Designing an antibody Fv against a fungal DUF967 domain protein

The target, a DUF967 domain protein from Dikarya: MSSATFKPVAKSPTDLDEILRIEESLVVPHFTTSDAFDLGLLLQTRLADASKPALISIVAPSGLAAPLSPTRTLFQCSARAGVSPDNEVWVARKAQTVFRFGVSSWYMGQKLKGDEKLFAAKFGLSPTDASKYAIHGGAVPVRVKGVEAPVAVVIVSGLSQDEDNGVVVEVLQEWIKTA

The starting Fv: VH: QVQLQESGAELVRPGASVKLSCKASGYTSKRSAMNWVKQRPGQGLEWIGNINIYSGKTNYNQKFKDKATLTVDKSSNTAYIQLSSPTSEDSAVYYCTRRLLFTYYWGQGTTLTVSA VL: DIQLTQSPALMSASPGEKVTMTCSASSSDLDMYWYQQKPRSSPKPWIYLTSNLDSGVPARFSGSGSGTSYSLTISSMEAEDAATYYCQQTLKNLDTFGGGTKLELK

Predicted starting complex, target first:
Amino acid sequence: MSSATFKPVAKSPTDLDEILRIEESLVVPHFTTSDAFDLGLLLQTRLADASKPALISIVAPSGLAAPLSPTRTLFQCSARAGVSPDNEVWVARKAQTVFRFGVSSWYMGQKLKGDEKLFAAKFGLSPTDASKYAIHGGAVPVRVKGVEAPVAVVIVSGLSQDEDNGVVVEVLQEWIKTA
Amino acid sequence: QVQLQESGAELVRPGASVKLSCKASGYTSKRSAMNWVKQRPGQGLEWIGNINIYSGKTNYNQKFKDKATLTVDKSSNTAYIQLSSPTSEDSAVYYCTRRLLFTYYWGQGTTLTVSA
Amino acid sequence: DIQLTQSPALMSASPGEKVTMTCSASSSDLDMYWYQQKPRSSPKPWIYLTSNLDSGVPARFSGSGSGTSYSLTISSMEAEDAATYYCQQTLKNLDTFGGGTKLELK
């Protein structure tokens, strides 16, 4: 009887053009609630043996496309016991960044060198509104062919931000290969 | 934890139809397929084809499309390979394999012997 | 149909020697998998996604490659590394195996 060993997450790229090229390739022919459930379970399987717990969430827009609009949860689970309520706050903040800017929260962090004050200033955000976003890796858009805006966001929170982003990207890449 | 349990060794006469099974346990995805691989004694690995356990969709290596028929019983999570008109060329170990993400899981192999 | 050609088909190495075997593909941009197989055993996953070692694989092993050329390297041969190694690709859910490289202890 062999036990599973957690396979390392590949390092996320830091070159902005490479990040965008990868994210633009993350396009599926459809994304139903059944797809979200299956993808969420795949993420749970990937993260079940991680050294730290992680929260997995897949969300869709739930109304107007305006910034900070409500989202609808399609899937959420913890990969292991021990996820904290603060992970839910991070998930929500990362998702809002993706919905507003159409890029991963990792891309925004790399573009702005992790400077949250610069982020707020650049986009004219009050301190209250800035706190509703995150430019930390771990939220990645899902796109459907022929639709310019993301139809959903896949989020992981609980590992390093590099690993949070990387695991979402690798699972989506595998998802697409097996379509 | 994914596990693949293959059926036991088979000894058949030439021409007698034979059907081997592979039962999967643990997590399964609607997108994952069960693959079948042939290995004759002292020879390399040959991919025969695969079948999606949920949809029943198949892909075949052209070499095996007239030899092998892949089927599935979704309710028991079991995949089957049926070999038509077996000859001594079909004597081999048959493996089932399944990819989940980038991990391949292998069954223990089923030895088929076709003898007169 | 993607073809994988492994070379050499047979090689030997003394303990401590560096070993490199290759897998050439008829198409580019593949994710390459490698397996180790010993007699009377099923293939064991060894390397996944071209360069990542599977669980329990000694650090002396490495995988590399891009385009159409892929390799498996053992930095310092050990007796237990004598086995047959297969490369595999799985583009579009259609798998191909290489013919194998048999590595013997000299």

The site is mostly helical, with one stretch running from Ser34 to Arg46 and another from Val171 to Thr178, bordered by loop residues at the target's two ends. Binder residues are marked HC (heavy chain) or LC (light chain) and numbered sequentially along each chain; unmarked residues are the target's. All structures and outcomes here are predicted by a model, and none has been measured. Each trial modifies the reference, meaning the best design so far.

What happens with HC Ser29Tyr, HC Phe102Gly, LC Met32Phe and LC Asp54Leu? The calculation favors the set, which becomes the reference. In CDR-H1, HC Ser29 only grazes Asp38, whereas tyrosine lies against Asp38, Leu42 and Trp175, plausibly covering exposed hydrophobic surface. In CDR-H3, glycine gives up the phenylalanine's contacts with Lys7, Arg46 and Glu170 but forms a backbone hydrogen bond to Glu174. LC position 54 loses its salt bridge to Lys7, and LC position 32 stays clear of the target. The pose shifts, bringing HC Arg31 into salt bridges with Asp35 and Asp38. No single substitution can take the credit.

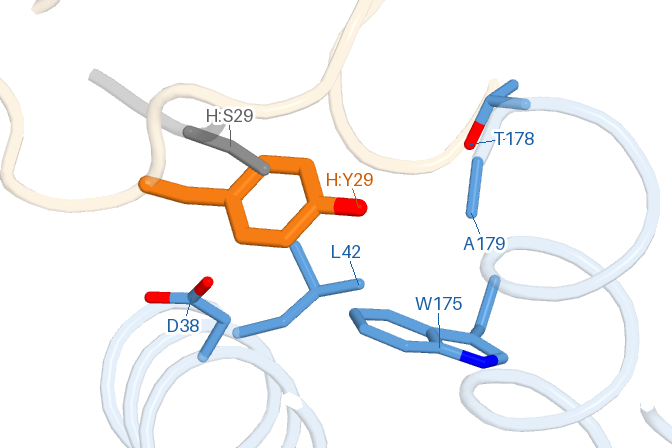
HC Ser29Tyr beside Asp38, Leu42 and Trp175, with the old side chain gray, the new one orange and target residues blue. These views use one predicted model apiece and draw its polar contacts as dashes; the text goes by what most predictions agree on, which may be fewer bonds.

How do HC Ala33Pro and LC Thr50Ala fare? The calculation is indifferent, so the reference stays. Proline brushes Thr178, where alanine had no lasting contact, and neither residue at LC position 50 engages the target. HC Tyr27 picks up Leu41, to no evident benefit.

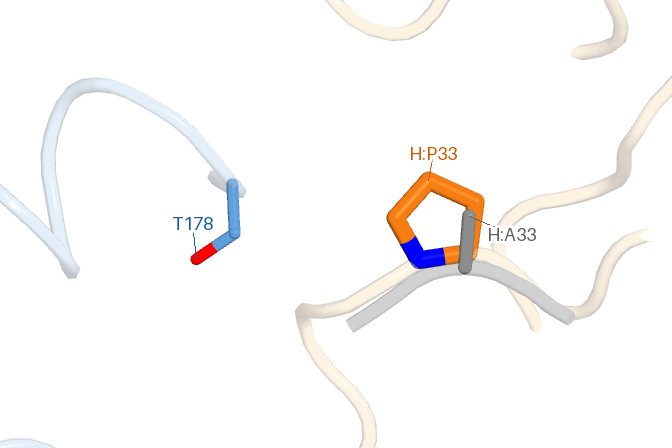
HC Ala33Pro near Thr178.

What about HC Arg99Lys, HC Leu101Glu and LC Asp31Thr? They are strongly disfavored, and the model cannot place the binder reliably. In the reference, HC Arg99 pairs with Glu174, HC Leu101 rests against Leu42, Thr45 and Arg46, and LC Asp31 pairs with Lys177. Putting a carboxylate on a partly hydrophobic patch while disturbing the salt bridges could well be costly.

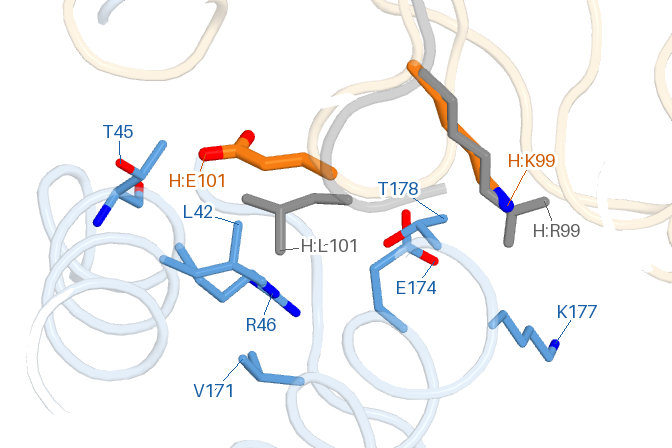
HC Leu101Glu and HC Arg99Lys overlaid on the reference pose, near Leu42, Arg46 and Glu174.

What follows from HC Tyr54His and LC Asn93Glu? The pair is disfavored by the calculation. Histidine loses the tyrosine's light touch on Ser34, and glutamate skims only Thr178, where asparagine also reached Lys177. The loss of HC Arg31's salt bridge to Asp38 may matter more than either of these marginal contacts.

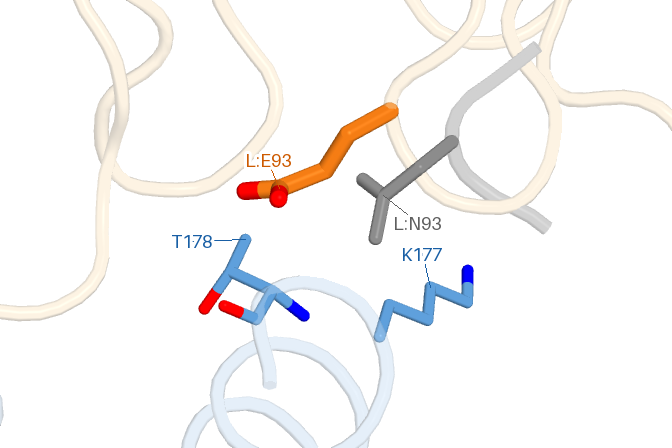
LC Asn93Glu near Lys177 and Thr178.

How does the design respond to HC Thr28Ile, HC Leu100Val, HC Leu101Arg and LC Asn93Met? The calculation disfavors it heavily and finds no dependable pose. HC Thr28, HC Leu100 and LC Asn93 make only glancing contacts in the reference, so suspicion falls on HC Leu101Arg, which would set a positive charge beside Arg46 and Leu42. The trial does not isolate it, however.

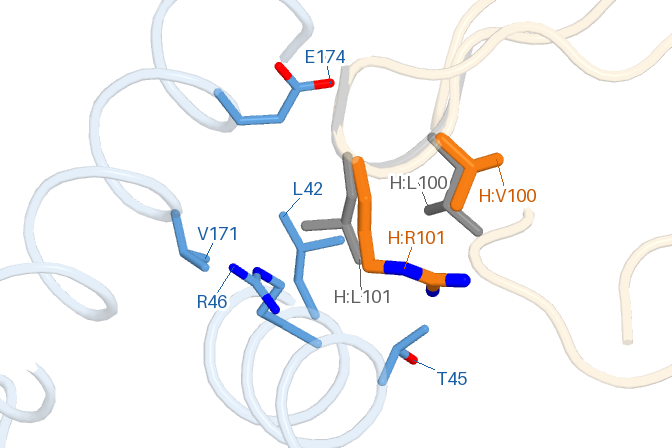
HC Leu101Arg and HC Leu100Val overlaid on the reference pose, near Leu42, Thr45 and Arg46.

What do HC Tyr29Asn, HC Leu100Arg and LC Asp31Ala do? They are sharply disfavored, leaving the binder's placement uncertain. Asparagine is probably too small and polar to cover Leu42 and Trp175 as the ring does. Alanine cannot form a salt bridge with Lys177, and arginine brings charge to a position that borders Leu42.

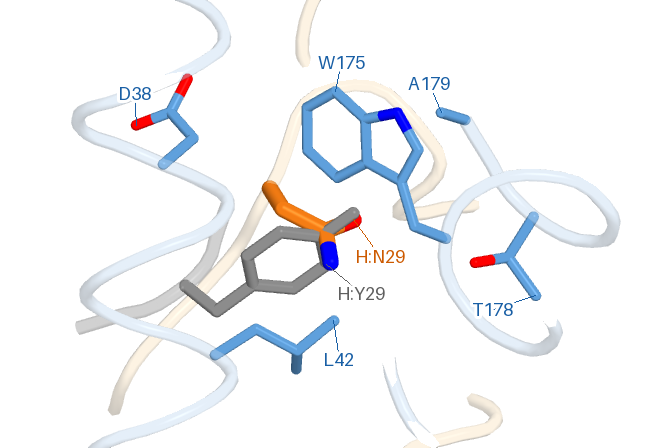
HC Tyr29Asn overlaid on the reference pose, near Asp38, Leu42 and Trp175.

What comes of HC Thr28Val, HC Leu101Ser and LC Ser55Asp? This variant is also strongly disfavored, with no trustworthy pose. HC Thr28 only skirts Leu41 and Thr45, and LC Ser55 has no stable contact in the reference. The likeliest cost is at HC position 101, where serine lacks the leucine's nonpolar reach toward Leu42 and the stem of Arg46.

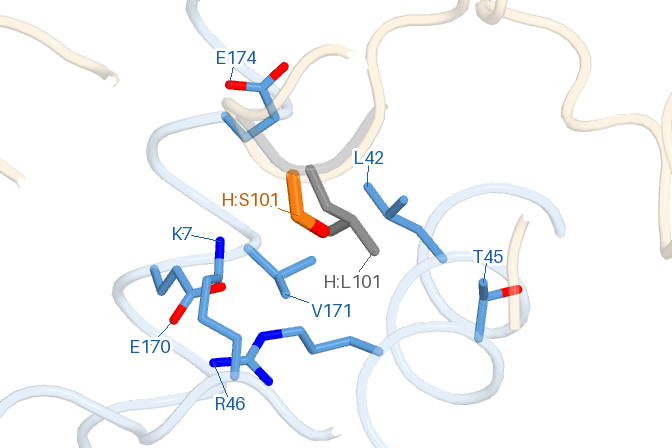
HC Leu101Ser with Leu42, Arg46 and Glu174.

And HC Thr28Arg, HC Arg31Lys, HC Tyr54Trp and HC Arg99Lys? The calculation comes down hard against them and settles on no reliable complex. In the reference, HC Arg31 bridges Asp35 and Asp38 while leaning on Trp175, and HC Arg99 holds Glu174. Lysine keeps the charge but lacks the flat guanidinium group that can share hydrogen bonds among several partners. That may explain the result, though the bulkier residues at the peripheral HC positions 28 and 54 could contribute.

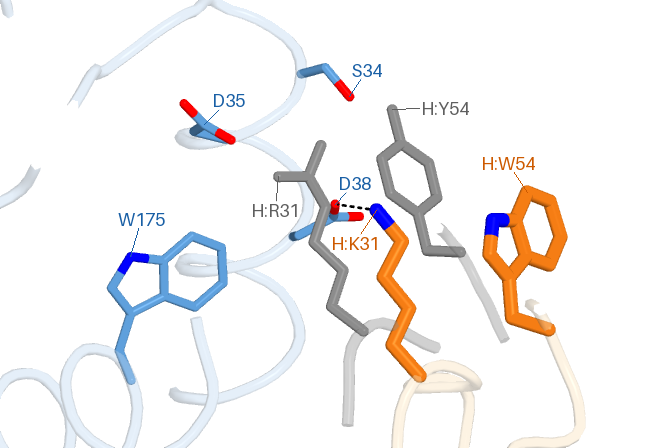
HC Arg31Lys and HC Tyr54Trp with Ser34, Asp35, Asp38 and Trp175.

What is the effect of HC Leu101Ser with HC Gly102Asp? The pair is disfavored by a wide margin, and the pose is unresolved. In the reference, both backbones hydrogen-bond to Glu174. Aspartate would bring a like charge close to that glutamate and restrict the loop's geometry, while serine again removes the nonpolar cover over Leu42.

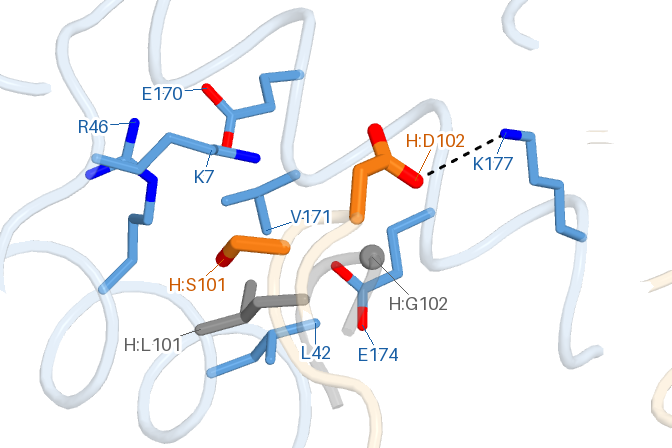
HC Leu101Ser and HC Gly102Asp with Leu42, Arg46 and Glu174.

Where do HC Leu100Asn, LC Leu30Asp and LC Leu91Glu lead? They are strongly disfavored. Asparagine keeps a faint contact with Glu174 but loses those with Leu42 and Thr45, and neither LC position touches the target steadily before or after. The pose shifts, and both HC Tyr29 and HC Arg31 lose Asp38. These leucines may support the binder's loops, since their direct contacts hardly explain so large an effect.

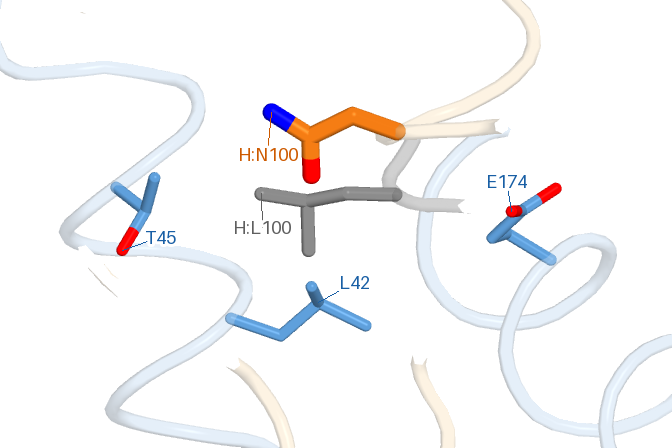
HC Leu100Asn near Leu42, Thr45 and Glu174.

What happens when HC Ala33Pro and LC Thr50Ala are joined by HC Thr103Ile? This combination is favored by the calculation and becomes the reference. Because the first two made no difference as a pair, the gain points to the isoleucine, at least in their company. Yet neither threonine nor isoleucine holds a contact here, so the effect is presumably indirect, perhaps through the shape of CDR-H3. Proline again brushes Thr178, HC Arg31 gains a hydrogen bond to the backbone of Ser34, and HC Tyr29 leaves Asp38.

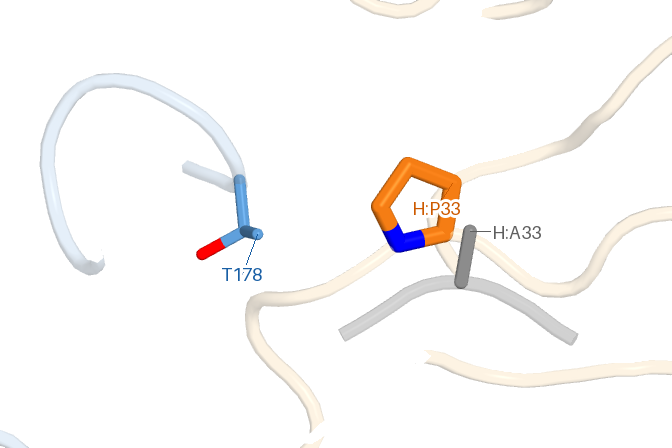
HC Ala33Pro beside Thr178.

How do HC Tyr29Phe, HC Asn52Gln, HC Leu100Phe and LC Asp31Ser perform? The calculation strongly disfavors them and offers no credible pose. At HC position 29, phenylalanine keeps the ring but lacks the hydroxyl that now bonds to Thr178, and serine gives up the charge that pairs with Lys177. The other two substitutions enlarge residues that only skim the target and might crowd it. The blame cannot be apportioned.

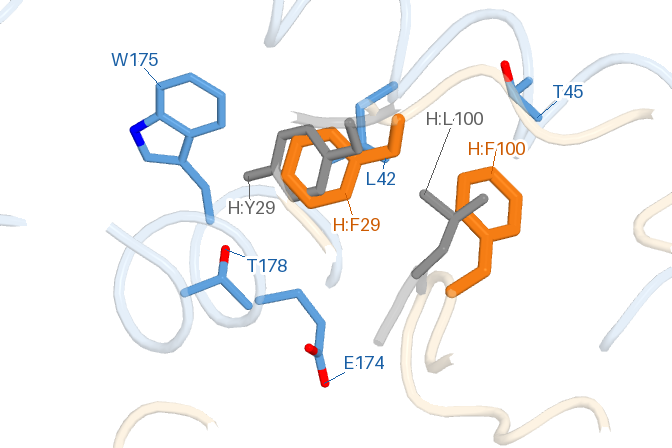
HC Tyr29Phe and HC Leu100Phe overlaid on the reference pose, near Leu42, Trp175 and Thr178.

What about HC Met34Ser and HC Thr58Ile? The calculation favors the pair, making it the new reference. Neither position has a steady target contact, before or after. The gains appear on the other chain, where LC Tyr48 and LC Ser55 settle against Ala4, and LC Asn52 against Lys7. A subtle adjustment of the Fv is possible, but the contacts do not reveal a mechanism.

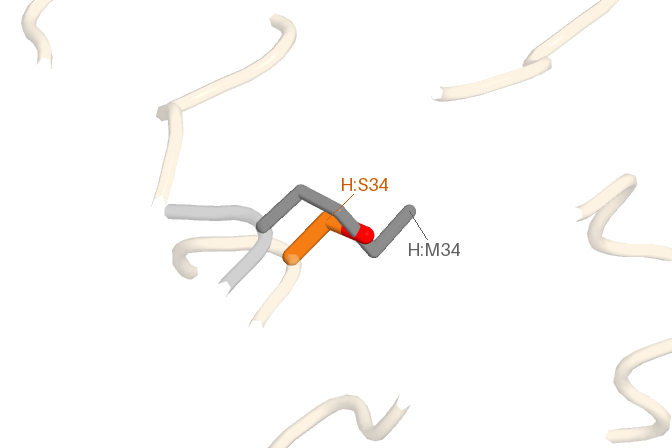
HC Met34Ser, with no target residue near enough to be drawn.

What results from HC Leu101Phe, HC Ile103Val, LC Asp31Asn and LC Asn93Pro? The set is heavily disfavored. Phenylalanine preserves the leucine's contacts, so the trouble may lie elsewhere. Valine loses the contact that HC Ile103 now makes with Ala4, asparagine reduces the Lys177 salt bridge to a graze, and proline loses LC Asn93's hydrogen bonds to the backbone of Lys177 and Ala179. LC Tyr48 also lets go of Ala4, and LC Asn52 of Lys7.

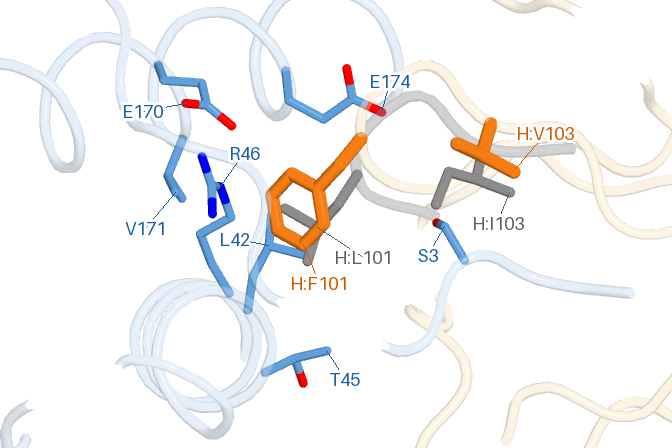
HC Leu101Phe and HC Ile103Val with Ser3, Leu42, Arg46 and Glu174.

And HC Tyr29Phe, HC Pro33Thr, HC Arg99Phe and HC Leu101Glu? They are strongly disfavored, and the model is unsure where the binder sits. Phenylalanine at HC position 99 cannot form the Glu174 salt bridge, and glutamate puts charge against Leu42, either of which could be damaging. The other substitutions alter the ring on Trp175 and the proline that rests on Thr178.

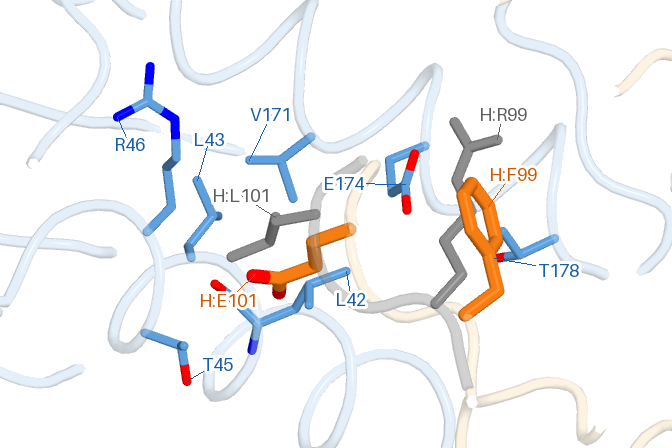
HC Leu101Glu and HC Arg99Phe overlaid on the reference pose, near Leu42, Arg46, Glu174 and Thr178.

The best design overall carries HC Ser29Tyr, HC Ala33Pro, HC Met34Ser, HC Thr58Ile, HC Phe102Gly and HC Thr103Ile, with LC Met32Phe, LC Thr50Ala and LC Asp54Leu. The calculation favors it greatly over the start and is confident of its interface.

Its sequence: VH: QVQLQESGAELVRPGASVKLSCKASGYTYKRSPSNWVKQRPGQGLEWIGNINIYSGKINYNQKFKDKATLTVDKSSNTAYIQLSSPTSEDSAVYYCTRRLLGIYYWGQGTTLTVSA VL: DIQLTQSPALMSASPGEKVTMTCSASSSDLDFYWYQQKPRSSPKPWIYLASNLLSGVPARFSGSGSGTSYSLTISSMEAEDAATYYCQQTLKNLDTFGGGTKLELK

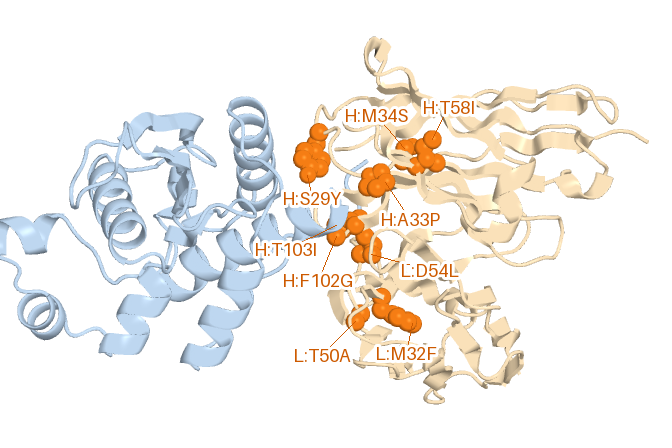
The final complex, with the target pale blue, the binder pale orange and side chains that differ from the start as orange spheres.

What, then, does this target want from a binder? The predictions favor nonpolar cover over Leu42 and Trp175, supplied by tyrosine at HC position 29 and leucine at HC position 101. Around that patch they favor complementary charges: HC Arg31 for Asp35 and Asp38, HC Arg99 for Glu174, and LC Asp31 for Lys177. Glycine at HC position 102 goes with backbone hydrogen bonding to Glu174. At the edges, LC Asn93 bonds to the target's C-terminal backbone, while HC Ile103, LC Tyr48 and LC Leu54 provide nonpolar surface for Ala4.

The predictions argue against polar or charged residues at HC positions 100 and 101, lysine in place of the key arginines, and loss of the charge at LC position 31. These substitutions always came with others, so the warnings are inferences. Positions without direct contacts also deserve attention, since changes there can improve the predicted complex.